Designing a minibinder against a helix-turn-helix transcriptional regulator

The surface to be covered on this target, a helix-turn-helix transcriptional regulator from Streptosporangiaceae, spans several helices and their connecting loops, mostly in the latter half of the sequence. It mixes nonpolar and charged side chains.

Target sequence: MPDTTDDQPANRPTLGQWLDAVRIAENYSLRQLARASGIPMSAVNRILKDEVTAPSAANLIRLARALNLRPHDVFHHAGISDPLTRDDITSFLRTEYDLPDDAINQINAIIDQHTLRGDAP

Starting binder, 71 residues: SEEEEEDEEEEQAIFREFLSALANKDFESAVEYAAQMGEVRVKAAKSEKEAEEAASLYERFTLFLEYNFLQ

Predicted structure:
Amino acid sequence: MPDTTDDQPANRPTLGQWLDAVRIAENYSLRQLARASGIPMSAVNRILKDEVTAPSAANLIRLARALNLRPHDVFHHAGISDPLTRDDITSFLRTEYDLPDDAINQINAIIDQHTLRGDAP
Amino acid sequence: SEEEEEDEEEEQAIFREFLSALANKDFESAVEYAAQMGEVRVKAAKSEKEAEEAASLYERFTLFLEYNFLQ
């Protein structure tokens, strides 16, 4: 039960505050973070100061990778709705493209083969 | 109409490219094709509500693909 030990639901900084704290903990200057993420330094600074209302998903992923954070955690701090789930993908493909279940299963198998599943320590 | 037929043909062609990219494990192209599918669907929408729903759906679909393939 990893998320019960500290009981810290009230310890939620803003996206910018959290990313800036991680940057400082990693001993990265803003310039170093910009270089590592491939995002211009002025854009990184605006994100970390909460001056960007809705940072793009691409920039959030770039920052997560540069800071050794999971993109999933960064999305939650940003308040972005989760991506479609696997069940949603099945419904989407069946409804919008009339794909039969065996073709959908093949697509899901490709996803599983490429990605690390969350239960594979 | 010709424009509706062209939009449907364009989306179907892109969908075939999306499936081909997945089969070839060309995930960067697959994500790009998914975004293009959304653009065509939004252009072809028959109401602002339909366009808005399509844009949201394909954004979430594309984010799923990026999360799973382009980490």

All structures, and the effect of every mutation, are inferred by computation rather than measured. Each trial makes one mutation in the baseline, meaning the best binder so far, and is judged against it.

1. Is the binder worse after Y67→E than the starting baseline? Prediction: No, it binds far better. The starting design has no reliable placement on the target, whereas the variant settles with E67, in its third helix, against target P83. That contact alone does not explain so large a gain. Y67→E is carried forward.

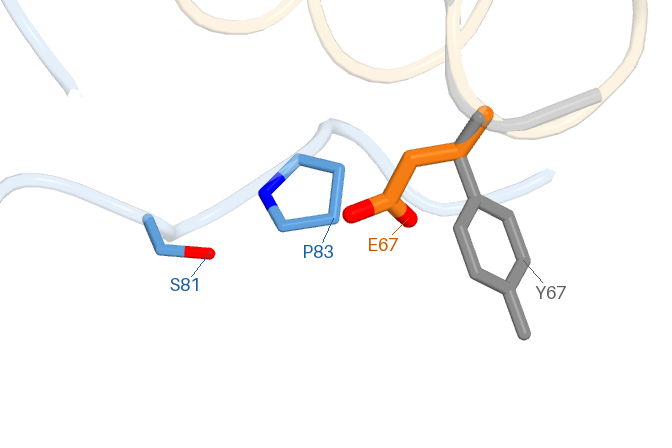
Y67→E near target S81 and P83, with the old binder laid onto the new pose, the old side chain gray, the new orange and target residues blue. These views use one predicted model apiece and draw its polar contacts as dashes; the discussion ignores those that don't recur across predictions.

2. Does the L63→D variant keep, gain or lose binding? Prediction: It is likely to lose a great deal. In the third helix, L63 lies against target H76, S81, D82 and P83; with aspartate, no convincing complex emerges. Losing nonpolar bulk and putting a negative charge near target D82 may both contribute. Leucine stays.

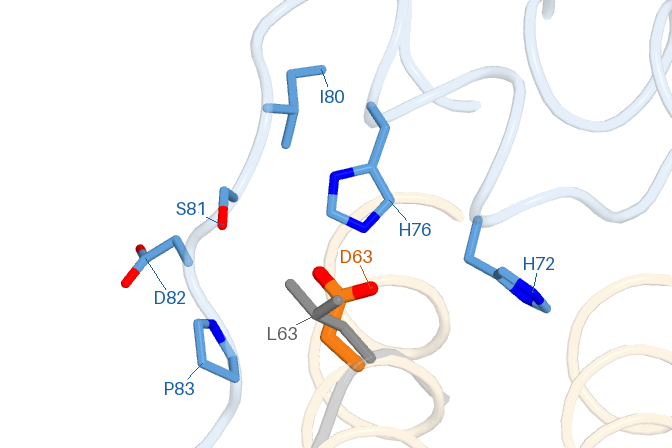
L63→D laid onto the earlier pose, near target H76, S81, D82 and P83.

3. Is F27→Y positive, negative or null for affinity? Prediction: Null, most likely. Either ring at this second-helix position rests on target I110 and H114, so the added hydroxyl seems tolerated without being useful. The baseline keeps F27.

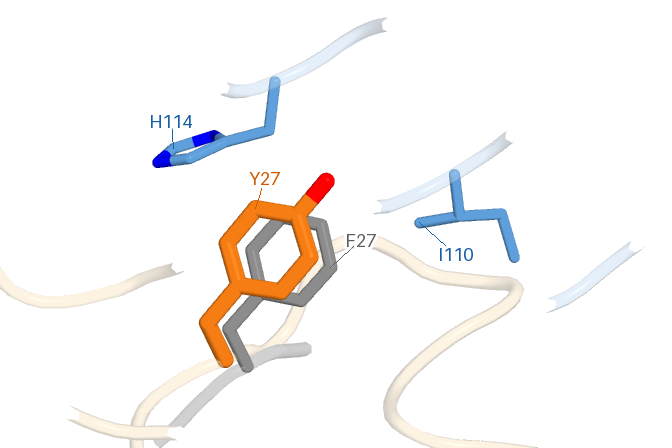
F27→Y beside target I110 and H114.

4. Is R60→E favourable or unfavourable for binding? Prediction: Strongly unfavourable. From the third helix, R60 forms salt bridges with target D82 and D88, hydrogen-bonds to the D82 backbone and lies along the loop from D82 to L84. Its own backbone also hydrogen-bonds to that of target L84. The glutamate variant cannot be placed reliably, plausibly because repulsion replaces attraction. R60 stays.

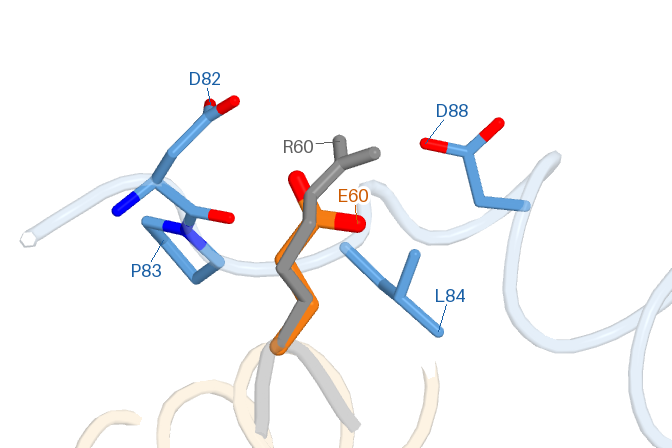
R60→E laid onto the earlier pose, near target D82, P83, L84 and D88.

5. How does the M37→I variant compare with the baseline in affinity? Prediction: It falls far short. M37, in the second helix, meets target Y97, but with isoleucine the binder's position is uncertain. Both residues are nonpolar, so methionine's reach and flexibility may be what matters. The mutation is dropped.

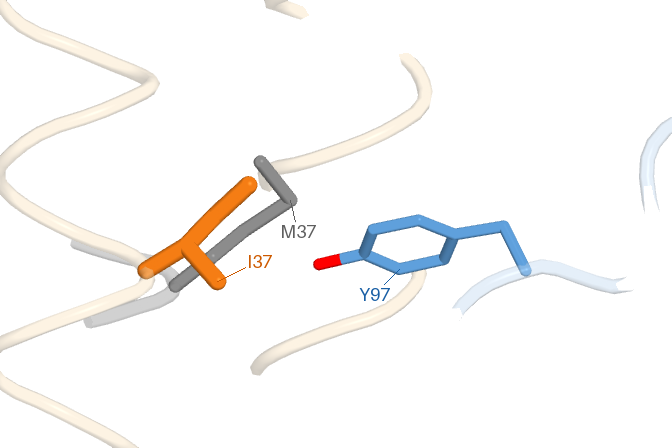
M37→I beside target Y97.

6. Is the binder worse after E66→M than the baseline? Prediction: No, it binds far better. In the third helix, E66 only grazes target H72 and H76, while methionine nestles among I61, P71, H72 and F75, a largely nonpolar patch that probably suits it better.

The binder also shifts. Its E28 and E32 gain salt bridges to target R65, and its A35 meets target A57. Bridges from binder E39 to target R65 and from binder E48 to target R62 disappear, as does binder E52's contact with target S56. The gain may partly reflect this rearrangement. E66→M joins Y67→E in the baseline.

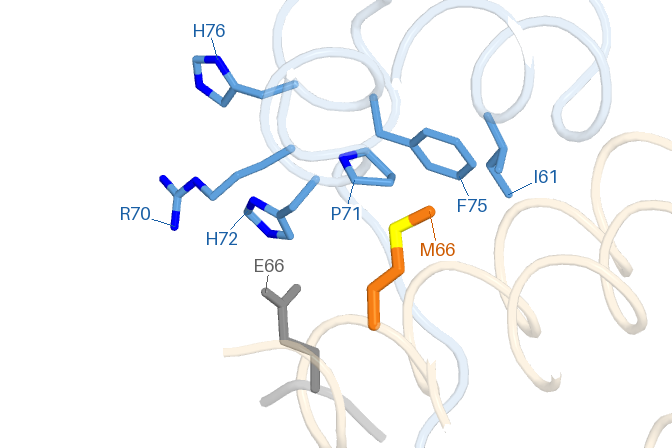
E66→M among target I61, P71, H72, F75 and H76.

7. Should the K25→R variant keep, gain or lose binding? Prediction: It is likely to keep it. K25, in a binder loop, has no lasting contact with the target. Arginine reaches target I110 and hydrogen-bonds to Q113, and binder F15 now touches target L93. These extra contacts bring no clear benefit, and K25 stays.

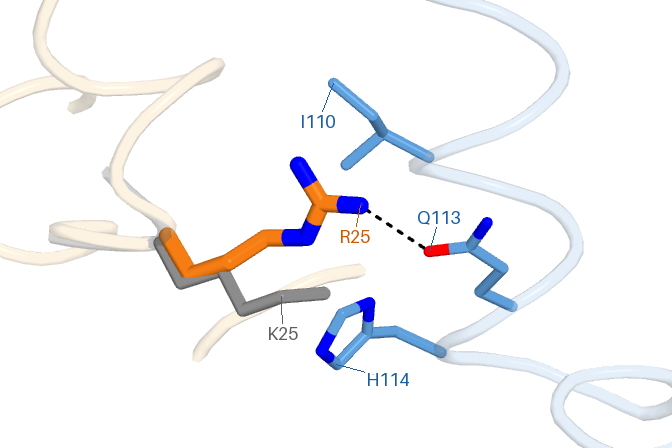
K25→R near target I110, Q113 and H114.

8. Does E39→W rate as positive, negative or null for affinity? Prediction: Strongly negative, most likely. In the second helix, E39 touches target A58 and forms a salt bridge with R62. Tryptophan instead leans on target R62 and R65. Binder E28 and E32 lose their bridges to R65, and binder A35 trades target A57 for P71. New contacts from binder L19 to target I107 and binder E52 to target S56 apparently cannot replace the lost charge pairs. The baseline stands.

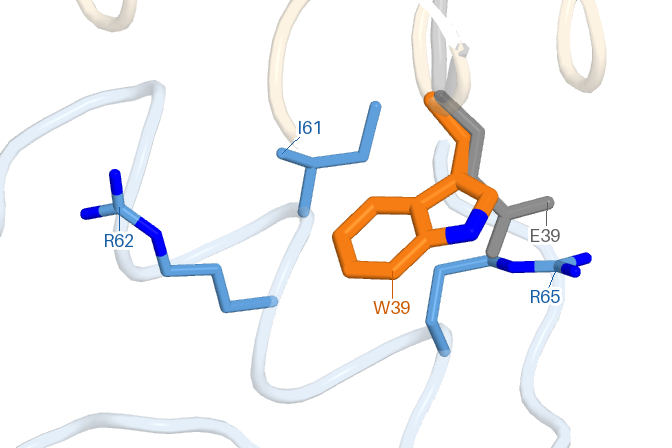
E39→W near target I61, R62 and R65, with the old binder laid onto the new pose.

9. Is E39→M favourable or unfavourable for binding? Prediction: Very unfavourable. Methionine cannot reproduce glutamate's salt bridge to target R62, and the variant finds no dependable arrangement. Two differently shaped, uncharged replacements now fare badly, suggesting that the negative charge matters. E39 stays.

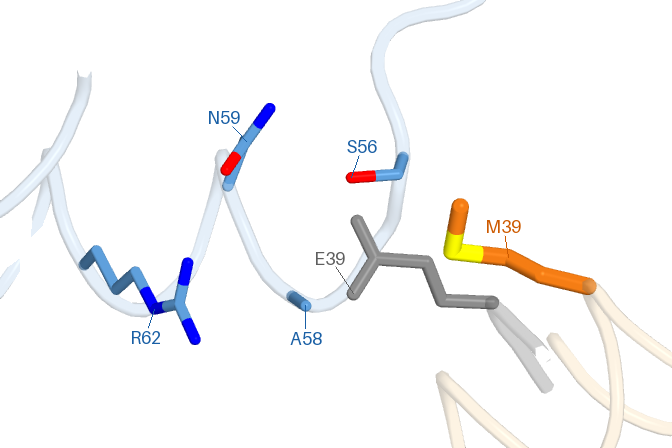
E39→M near target S56, A58, N59 and R62.

10. How does the affinity of the M66→Q variant compare with the baseline's? Prediction: It falls far below. Glutamine retains contact with target H72 but gives up I61, P71 and F75. The binder shifts, losing the E28 and E32 bridges to target R65 and the A35 contact with target A57. Its F15 and V31 now touch target L93 and H72, respectively, and its E48 pairs with target R62. Glutamine is close to methionine in size, so nonpolar character is probably what this patch favours. M66 stays.

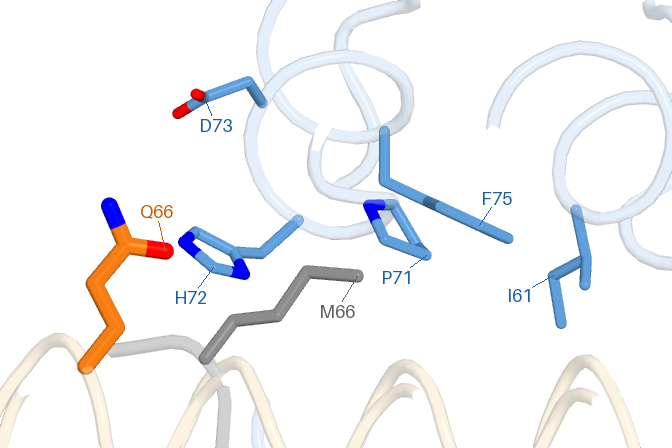
M66→Q among target I61, P71, H72 and F75.

11. Does R60→L make a worse binder than the baseline? Prediction: Yes, it binds far worse. Leucine can supply neither arginine's salt bridges to target D82 and D88 nor its side-chain hydrogen bond, and the complex is poorly defined. Nonpolar bulk seems insufficient here. The mutation is dropped.

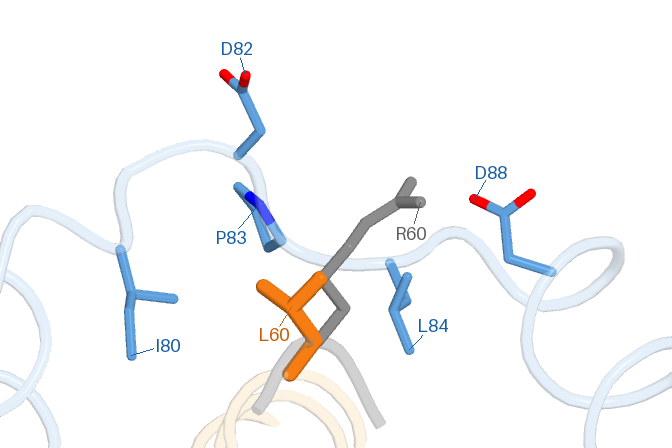
R60→L near target I80, D82, L84 and D88.

12. Is the F61→N variant expected to keep, gain or lose binding? Prediction: A large loss is likely. F61, in the third helix, sits against target L84, I89 and F92. Small, polar asparagine presumably cannot fill this hydrophobic site, and the variant has no trustworthy placement. F61 stays.

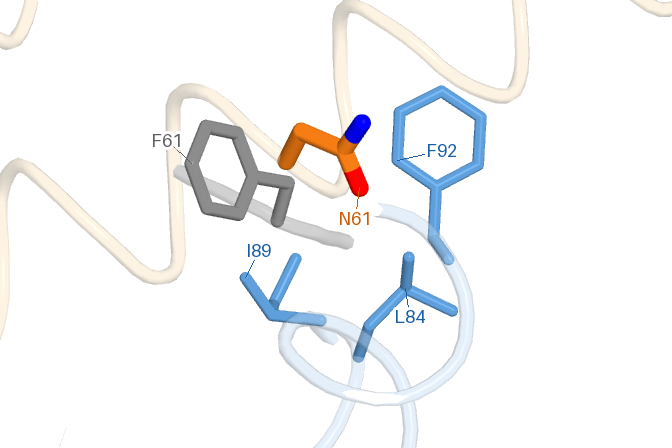
F61→N beside target L84, I89 and F92.

13. Is Q36→M positive, negative or null for affinity? Prediction: Probably null. Both side chains merely brush target A58 and R62 from the second helix, which may leave little for a change in polarity to affect. The baseline keeps Q36.

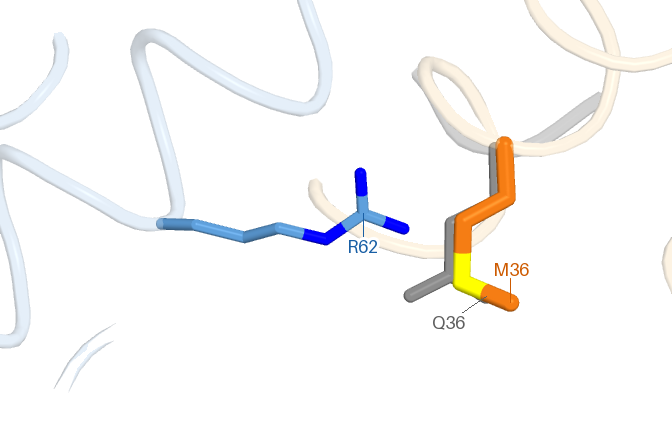
Q36→M near target R62.

14. Does R60→Y favour or disfavour binding? Prediction: It strongly disfavours it. Tyrosine offers a ring and a hydroxyl, but lacks the positive charge that pairs arginine with target D82 and D88. That may be why no clear binding arrangement appears. The baseline is unchanged.

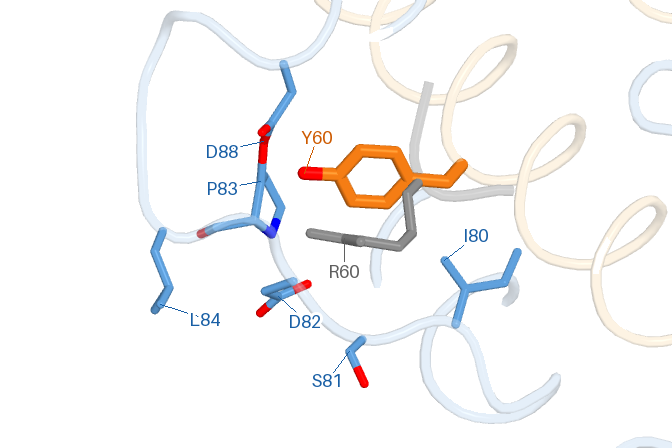
R60→Y near target D82, P83, L84 and D88.

15. How does R60→E compare in affinity with the baseline, now that both carry M66? Prediction: It falls short. This time glutamate keeps the contacts with target P83 and L84 and the backbone hydrogen bond to L84. It loses both salt bridges and the other contacts with target D82. The setback is smaller than in trial 4, perhaps because M66 helps hold the binder in place. R60 stays.

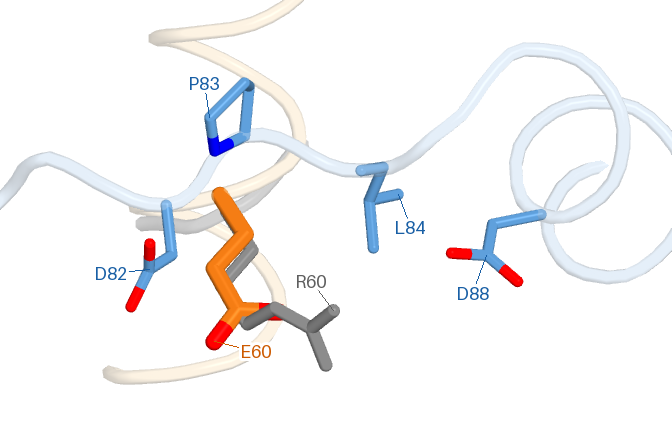
R60→E near target D82, P83, L84 and D88.

16. Is the binder worse after F61→Y than the baseline? Prediction: Yes, it binds worse. Tyrosine touches target L84, I89 and F92 just as phenylalanine does, though binder E28 loses its bridge to target R65. Keeping the ring appears less costly than switching to asparagine, but the hydroxyl may be ill suited to these nonpolar surroundings. F61 stays.

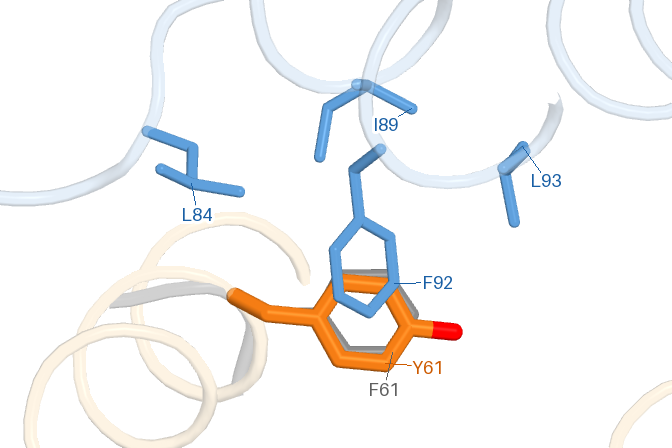
F61→Y beside target L84, I89, F92 and L93.

The best design overall is E66→M/Y67→E, which has a confidently modelled interface and is predicted to bind far better than the start.

Final sequence: SEEEEEDEEEEQAIFREFLSALANKDFESAVEYAAQMGEVRVKAAKSEKEAEEAASLYERFTLFLMENFLQ

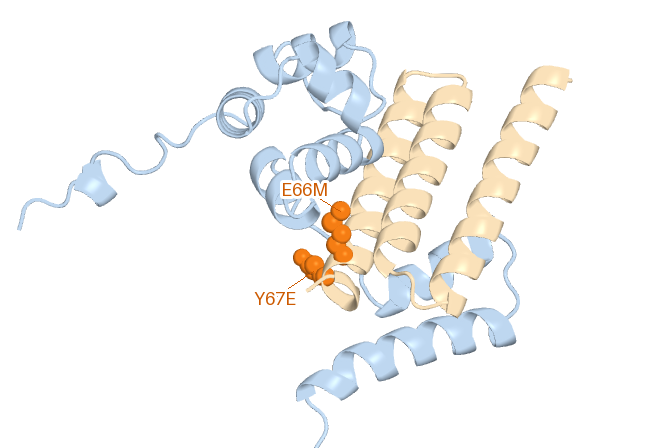
The final complex, with the target pale blue, the binder pale orange and the E66→M/Y67→E side chains as orange spheres.

The predictions favour a binder whose third helix carries much of the interface. They call for arginine at 60 against target D82 and D88, phenylalanine at 61 against target L84, I89 and F92, leucine at 63 along the target loop around P83, and methionine at 66 against target I61, P71, H72 and F75. Glutamate is much preferred to tyrosine at 67, for reasons that remain unclear.

On the binder's second helix, the predictions favour methionine at 37 against target Y97 and glutamate at 39 near target R62. Binder E28 and E32 pair with target R65, though neither is tested directly. Binder positions 25, 27 and 36 tolerate the replacements tried. For predicted affinity, avoid polar groups at binder positions 61, 63 and 66, isoleucine at 37, and any loss of the complementary charges at 39 and 60.